# Reshaping a nanobody against ClpS

Our target was the bacterial ATP-dependent Clp protease adapter protein ClpS.

Target sequence: MSIKDLTIEKTKTRLKEPKKYKVVMYNDDFTPMDFVVYILVNIFRKKHDDATNIMMKVHKEGSAVVGTYSYDIAVTKVEKANFLAKEEGFPFKIKVQEA

Starting nanobody, numbered sequentially like the target: QVQLQESGGGLVQAGGSLRLSCAASGRTSSRYTMGWFRQAPGKEREFVAAISRLGIITKYVDSVKGRFTISRDNSKNTVYLEMNSLKPEDTAVYYCGAPNLFYIPRLERQKDVYWGQGTQVTVSS

Predicted complex (target, then binder):
């Protein structure tokens, strides 16, 4: 077994973890807190208590991390959340960022 | 402009149920937060329930919580009020309207509020 073969074998057996993306929610003065909790529970699958805590952090700190997901999942969830906010008429903002 | 027509009122015994409907025409009601108000004889009109454009946010006056359910079907341009466990105190003319969600307790004073003609609900003991 050559050093070259061992190096290739180590490279081939390394499983590259998928790149993770964080979802960040931002505060505003107009979006109802009930809507924020609804999004966190129904789109991001948070338990109600956890959703309430995240909502309060957004209110107090201006933003909060909702969760960390693969790119496709993060984008899908964020797009659905922003779509519902737009259709309801709320200025709600939620974005995908590299973790 | 939206035109609103309530239906489904009537006479029912205490403990009974009714379902009110509010059909909109002219403009689609899906552009509006919609609400139900009621007015008993000699009393001020009071807020009953409201529902946001997609139905995600609902609000109720405390006296009807757990008994009344507001809903909407935007494909039918219609808002509903399911009234269960009715009490004589629920007797009133029920109006639907297109309020601003943040101004629901003050709907009657809003310049852009639309009202239906009302439907009578009478609950006998």
């Amino acid at each position: 077994m050559s050093i070259k073969d061992l190096t290739i074998e180590k490279t081939k057996t390394r499983l590259k973890e998928p790149k993770k993306y964080k979802v960040v929610m931002y505060n505003d003065d107009f979006t109802p807190m009930d809507f924020v909790v609804y999004i966190l529970v129904n789109i991001f699958r948070k338990k109600h208590d956890d959703a309430t805590n995240i909502m309060m952090k957004v209110h107090k700190e201006g933003s909060a991390v909702v969760g960390t997901y693969s790119y496709d999942i993060a984008v899908t969830k964020v797009e659905k959340a922003n779509f519902l906010a737009k259709e309801e008429g709320f200025p709600f903002k939620i974005k995908v960022q590299e973790a | 402009q939206v035109q609103l027509q309530e239906s489904g009122g009537g006479l029912v015994q205490a403990g009974g149920s009714l379902r009110l409907s509010c059909a909109a025409s002219g403009r689609t009601s899906s552009r509006y937060t919609m609400g139900w108000f009621r007015q008993a004889p000699g009393k001020e009109r009071e807020f009953v329930a409201a529902i946001s454009r997609l139905g995600i946010i609902t609000k109720y006056v405390d006296s009807v919580k757990g008994r009344f359910t507001i809903s909407r079907d935007n494909s039918k341009n219609t808002v509903y009020l399911e009234m269960n466990s009715l009490k004589p105190e629920d007797t009133a003319v029920y109006y639907c309207g297109a309020p601003n969600l943040f101004y629901i307790p003050r709907l009657e004073r809003q310049k852009d509020v639309y009202w239906g003609q009302g439907t009578q609900v009478t609950v006998s003991s």

All the structures and binding effects you will meet here were computed, not measured.

## 1. S52N, F102I

We began with S52N in CDR2 and F102I in CDR3, and the modelled interface deteriorated. The nanobody's S52 had hydrogen-bonded to target E88, while its F102 had no steady contact. The mutant could not be placed reliably, perhaps because the longer asparagine misaligned that bond.

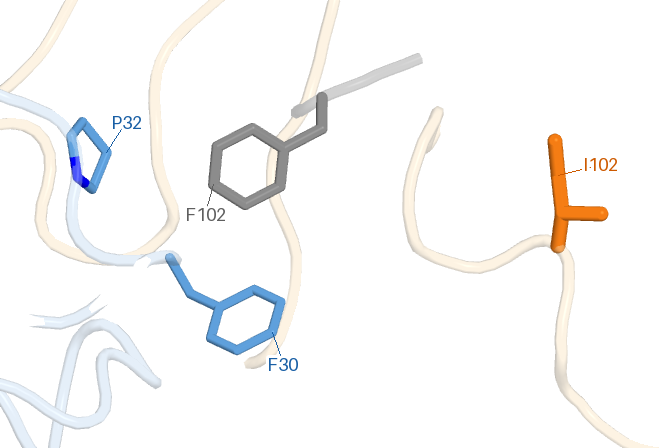
F102I near target F30 and P32, with the mutant laid onto the earlier pose (old side chain gray, new orange, target residues blue). Each close-up shows one of several predicted models, with close polar atoms joined by dashes; the description keeps to bonds found in a majority of the models.

## 2. S52T, L54M, I57M

S52T, L54M and I57M, all in CDR2, gave a poorer predicted binder, with an uncertain pose. Nanobody L54 had rested against target L84, E87 and E88, and I57 against target D34 and F35. Flexible methionines may fit less snugly there, or threonine's extra methyl may crowd the bond to E88.

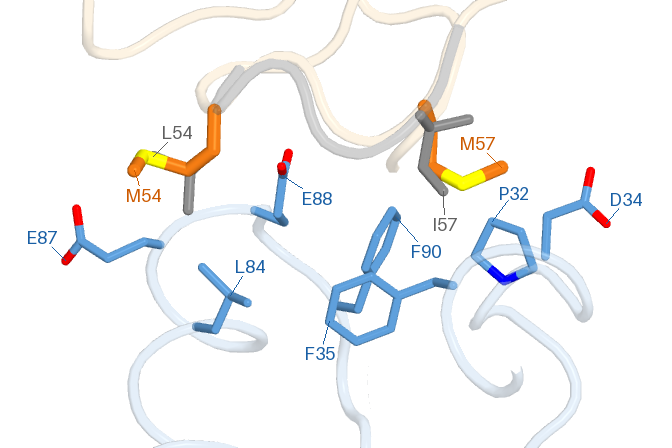
L54M and I57M with target P32, D34, F35, L84, E87, E88 and F90.

## 3. S52T, R53Y, I57K

With S52T, R53Y and I57K in CDR2, predicted affinity was lower. Nanobody R53 had leaned on target E88 and made a backbone hydrogen bond to it. No convincing pose remained. Removing a positive charge near that glutamate and adding one beside the target's hydrophobic F35 could both have hurt.

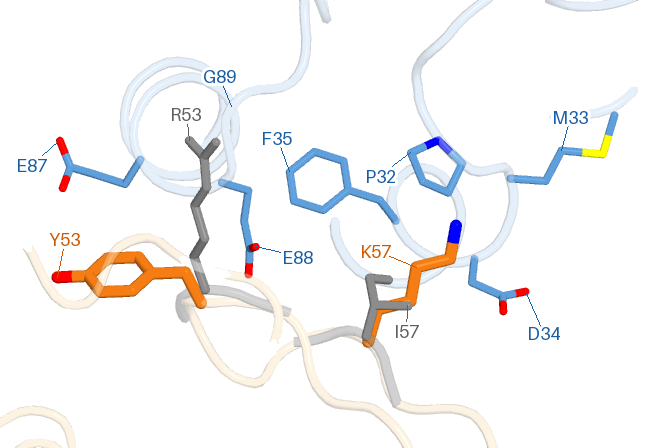
I57K and R53Y laid onto the earlier pose, near target P32, D34, F35, E87 and E88.

## 4. L54H, I57E

The CDR2 pair L54H and I57E came out behind in the prediction, without a dependable pose. Both mutations replaced hydrophobic contact residues with polar ones, and the new glutamate might also be repelled by target D34.

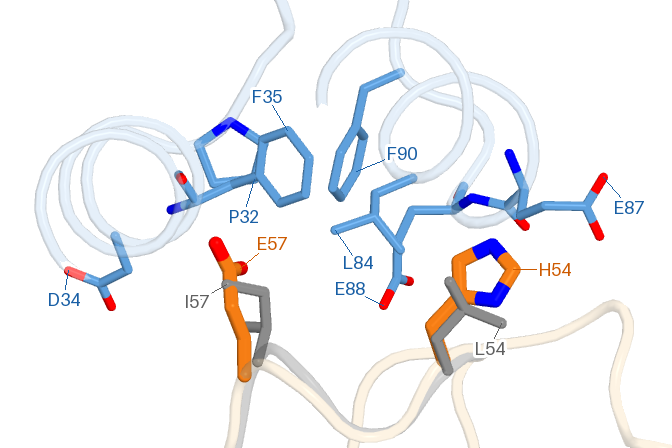
I57E and L54H laid onto the earlier pose, near target D34, F35, L84, E87 and E88.

## 5. L54I, K59I

L54I and K59I, again in CDR2, left predicted affinity about level, so the starting design remained the current lead. Nanobody I54 held onto target E87 and E88 but released L84, and K59's salt bridge to target D34 vanished. The pose shifted, bringing nanobody L101 against target F90 and F102 against target F30, which may have compensated.

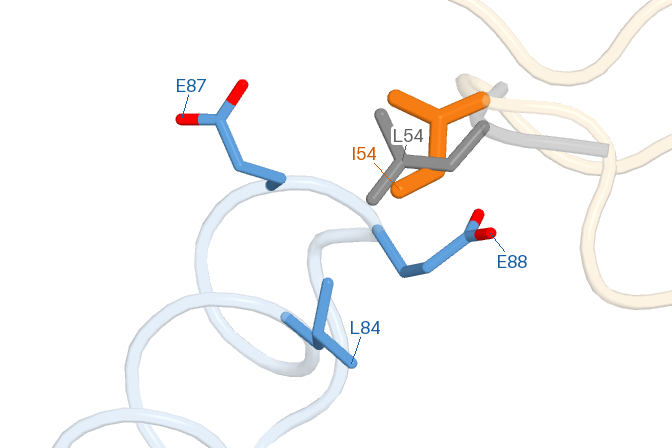
L54I with target L84, E87 and E88.

## 6. G55L, I57L

The calculation disfavored G55L with I57L in CDR2, and offered no trustworthy pose. Nanobody G55 had only grazed target E88. Glycine permits tight backbone turns, so leucine may have strained the loop, although I57L also altered the side chain facing target D34 and F35.

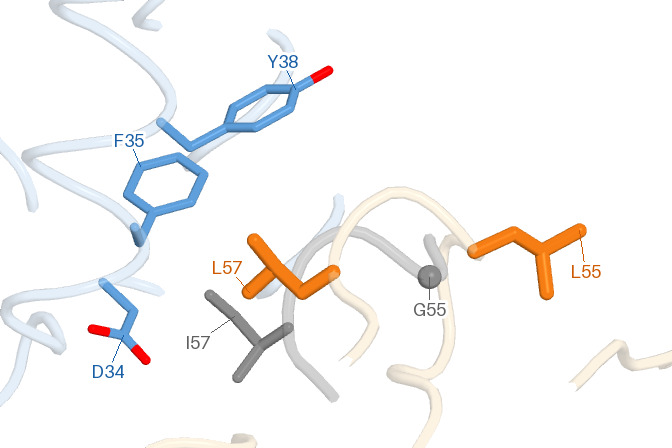
I57L and G55L with target D34, F35 and Y38.

## 7. L54R, P105G

L54R in CDR2 and P105G in CDR3 lowered predicted affinity. You might expect arginine to suit target E87 and E88, yet the mutant had no well-defined pose. Perhaps the leucine's nonpolar packing mattered more than charge. Nanobody P105 had no steady contact, but glycine could have loosened its loop.

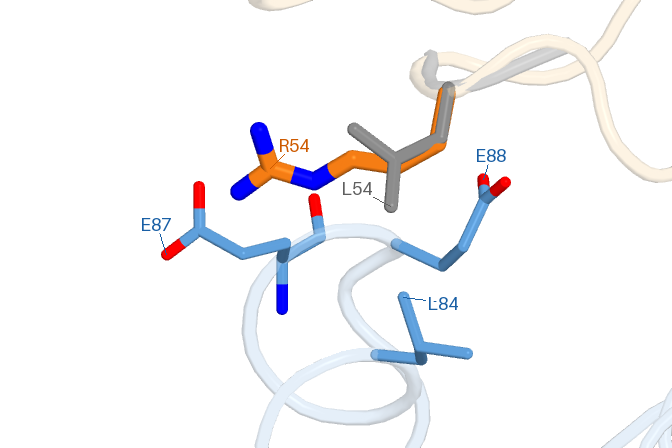
L54R laid onto the earlier pose, beside target L84, E87 and E88.

## 8. L54I, F102L, P105S

L54I in CDR2, with F102L and P105S in CDR3, improved the modelled interface, and this mutant became the current lead. Nanobody I54 lay against target E87 and E88, here without the L84 contact or backbone hydrogen bond. Neither CDR3 position touched the target steadily, before or after, so the contacts did not explain the gain.

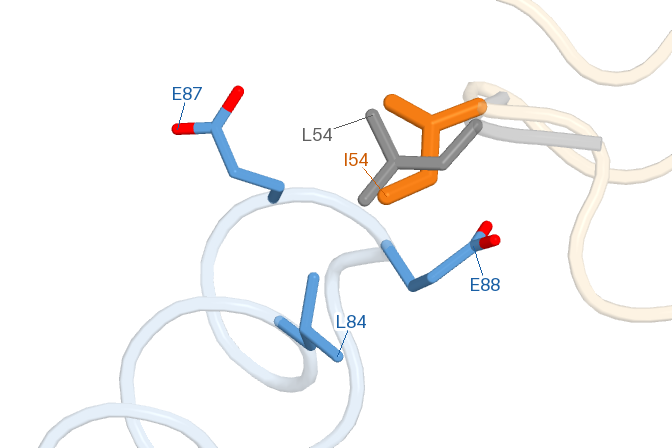
L54I alongside target L84, E87 and E88.

## 9. R31K, I54K

R31K in CDR1 and I54K in CDR2 came out far behind in the prediction, and the pose became unreliable. Nanobody R31 had no steady contact to lose, whereas I54 had nestled against target E87 and E88. As with arginine, a charged replacement may have spoiled packing against the glutamates' carbon stems.

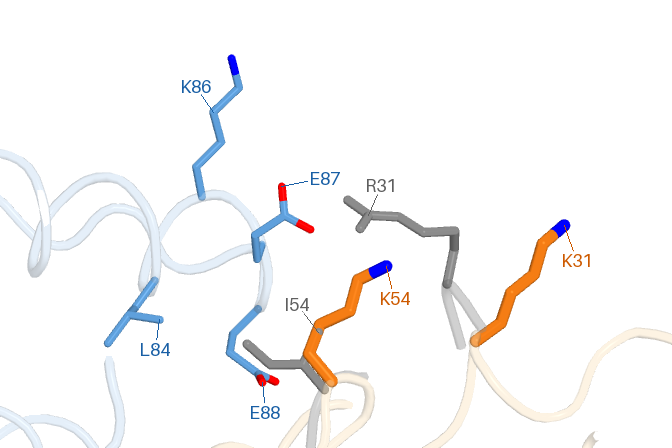
I54K and R31K with target L84, K86, E87 and E88.

## 10. I56Y, T58V

I56Y and T58V in CDR2 made a much poorer predicted binder, with no credible placement. Nanobody I56 had sat among target F35, Y38, L84 and E88, its backbone bonding to E88, while T58 only brushed target D34. Tyrosine was plausibly too bulky for that enclosed spot.

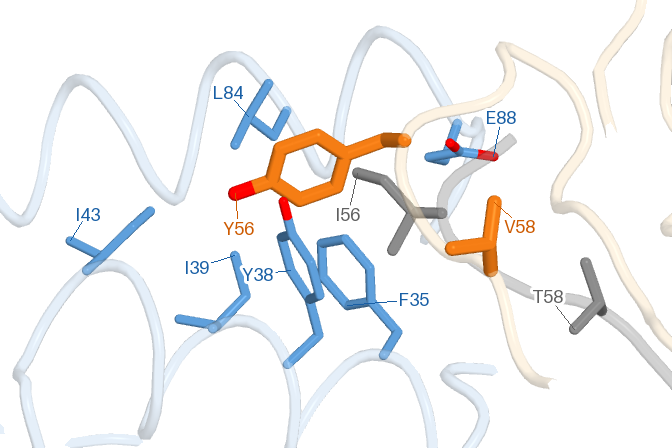
I56Y and T58V with target F35, Y38, I39, I43, L84 and E88.

## 11. I57L, I104W

I57L in CDR2 and I104W in CDR3 raised predicted affinity, and both were carried forward. In the current lead, I57 had touched target D34, F35 and F90; leucine kept those and added P32. Nanobody W104 also reached P32, where isoleucine had no steady contact. Covering that nonpolar ring apparently outweighed losing nanobody K59's salt bridge to target D34.

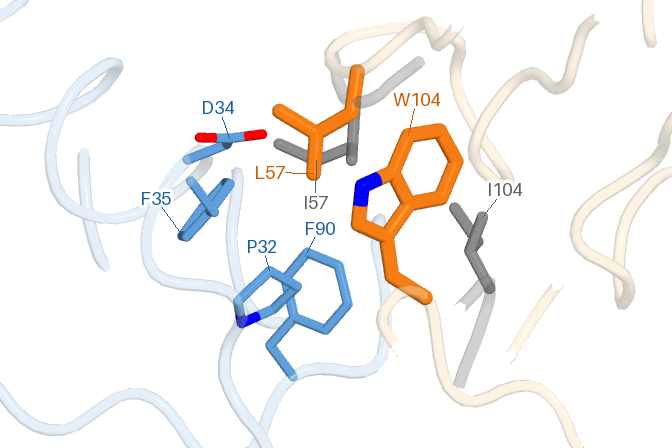
I57L and I104W with target P32, D34, F35 and F90.

## 12. R53D, G55V, Y103L

With R53D and G55V in CDR2 and Y103L in CDR3, the modelled interface deteriorated sharply, leaving no reliable pose. Aspartate put a negative charge where arginine had met target E88, and valine filled the neighboring glycine position. Either could have been responsible; nanobody Y103 had made no steady contact.

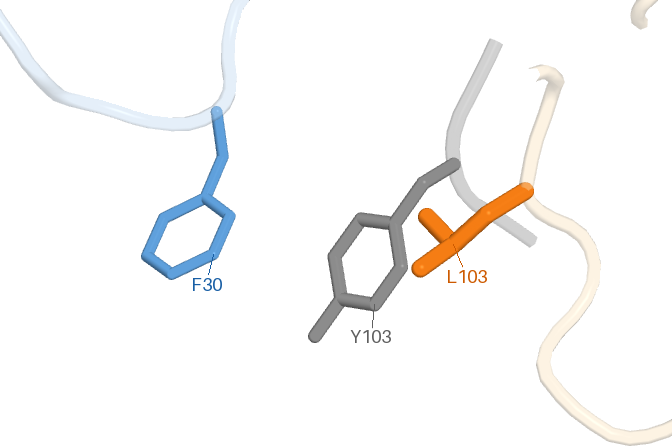
Y103L laid onto the earlier pose, near target F30.

## 13. I54L, L57I

I54L and L57I, restoring the original CDR2, were strongly disfavored by the calculation. Either residue at nanobody position 54 touched target E87 and E88 and made the backbone bond to E88. At 57, however, isoleucine kept target D34 and F35 but lost P32 and F90. That suggested leucine's branching suited this patch, and that G55L was the likelier problem in mutant 6.

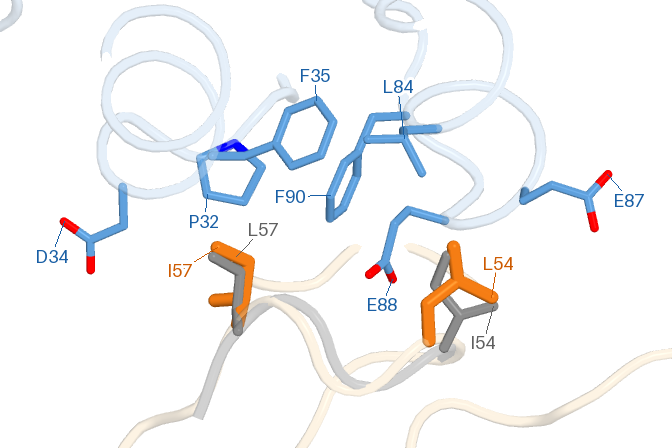
L57I and I54L with target P32, D34, F35, L84, E87, E88 and F90.

## 14. M34I, L101P

M34I in CDR1 and L101P in CDR3 came out ahead in the prediction and became the current lead. Neither position had touched the target steadily, and now nanobody P101 just skimmed target E88 and F90. Elsewhere, nanobody R31 formed a salt bridge with target E87, and L102 settled against target P91. The mutations may have worked indirectly, by repositioning the loops.

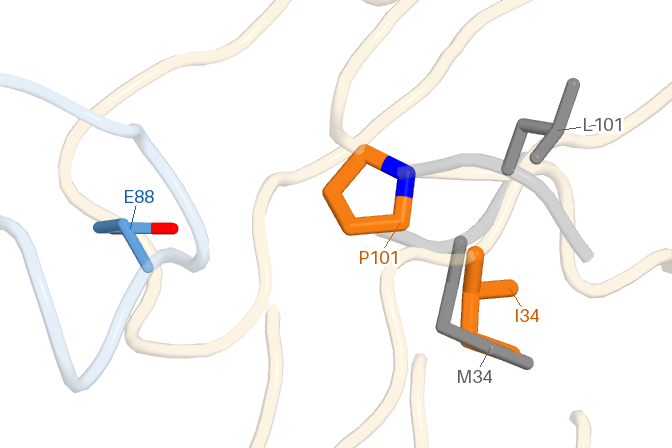
L101P and M34I with target E88, the old binder laid onto the new pose.

## 15. R109P, V113D

R109P and V113D in CDR3 gave a poorer predicted binder. Neither position had a steady target contact in either design, so the contacts offered no explanation.

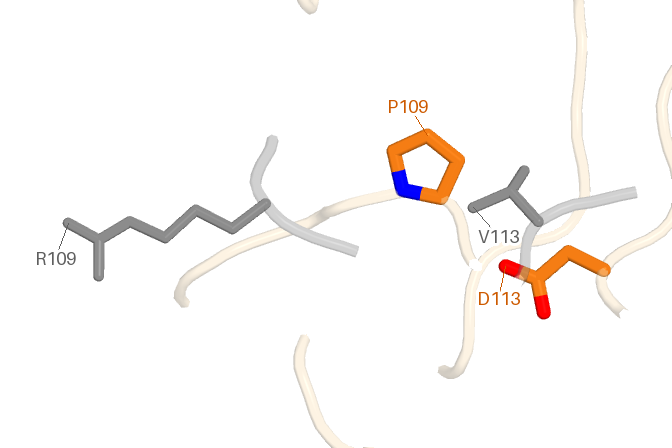
R109P and V113D, the old binder laid onto the new pose, with no target residue close enough to draw.

## 16. P99G, Y103N, Q110E

P99G, Y103N and Q110E in CDR3 left the prediction essentially unchanged and were not kept. Nanobody Y103 had by now come to rest against target F30; asparagine lost that contact, and R31's bridge to target E87 went too. Positions 99 and 110 still made no steady contact. Neither lost interaction appeared essential.

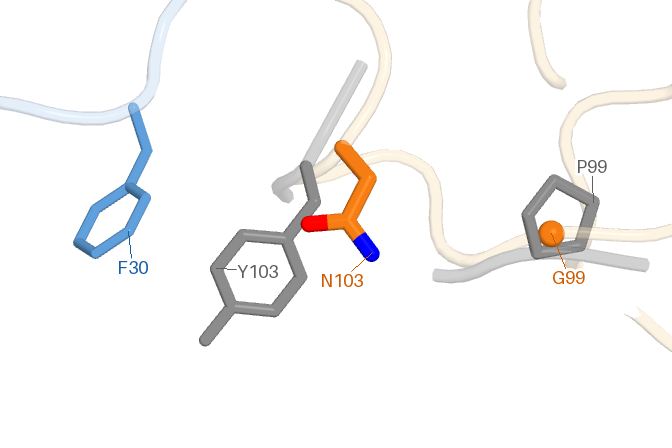
Y103N and P99G with target F30.

## 17. T33V, P99G, D112Y

T33V in CDR1, with P99G and D112Y in CDR3, roughly tied with the current lead in the calculation and was not kept. None of these positions engaged the target steadily. Nanobody R31 lost its bridge to target E87, while R53 gained a hydrogen bond to that residue's backbone, possibly an even trade.

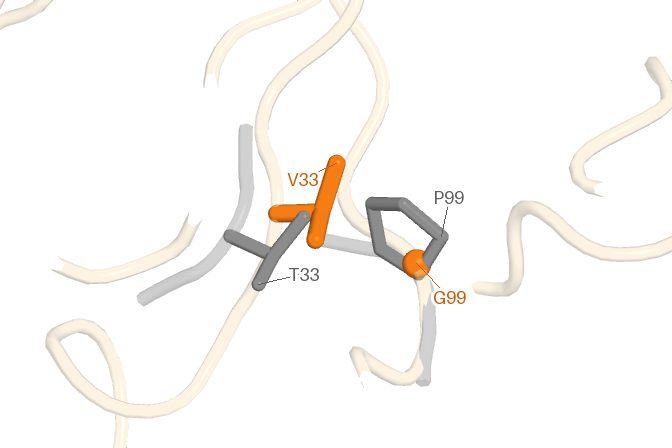
T33V and P99G, with no target residue close enough to draw.

## 18. R31K, R109P, D112Y

For R31K in CDR1, with R109P and D112Y in CDR3, predicted affinity was far lower. Lysine preserved the bridge to target E87, and positions 109 and 112 still had no steady contact. But nanobody L102 left target F30 and P91, while W104 picked up target F90. R109P, shared with mutant 15, may have distorted CDR3, though it was never tried alone.

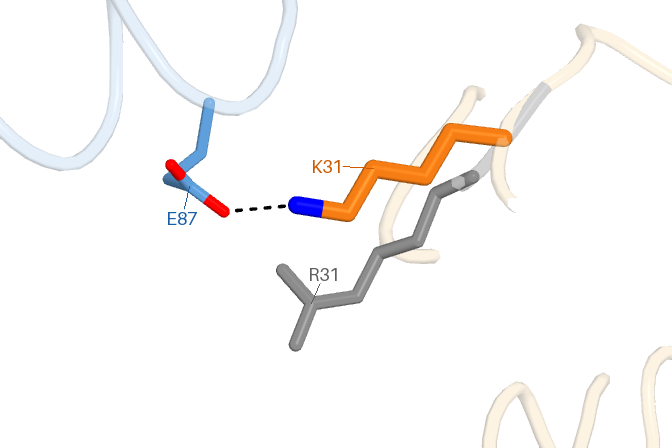
R31K with target E87.

## What the predictions favor

The best design was mutant 14, carrying M34I, L54I, I57L, L101P, F102L, I104W and P105S. It was a far better predicted binder than the start, with a confidently modelled interface.

Final nanobody: QVQLQESGGGLVQAGGSLRLSCAASGRTSSRYTIGWFRQAPGKEREFVAAISRIGILTKYVDSVKGRFTISRDNSKNTVYLEMNSLKPEDTAVYYCGAPNPLYWSRLERQKDVYWGQGTQVTVSS

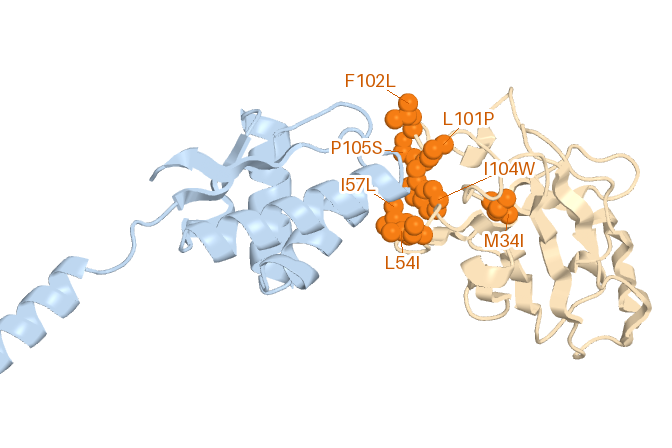
The final complex, target pale blue and nanobody pale orange, with side chains that differ from the start as orange spheres.

So what does ClpS want? Mutations always came in groups, so each preference is an inference. The predictions favored a CDR2 wrapped around target E88, with a small hydrogen-bonding serine at 52, arginine at 53, glycine at 55, and backbone bonds from 53, 54 and 56. They also favored branched hydrophobic side chains: I54 against target E87 and E88, I56 among target F35, Y38 and L84, and L57 across target P32, D34, F35 and F90.

CDR3 extended that nonpolar surface, with L102 and Y103 on target F30, L102 also on P91, and W104 on P32. The salt bridges from nanobody R31 and K59 looked dispensable. The calculations argued against charges at nanobody positions 54 and 57, acid at 53, extra bulk at 52, 55 or 56, and proline at 109.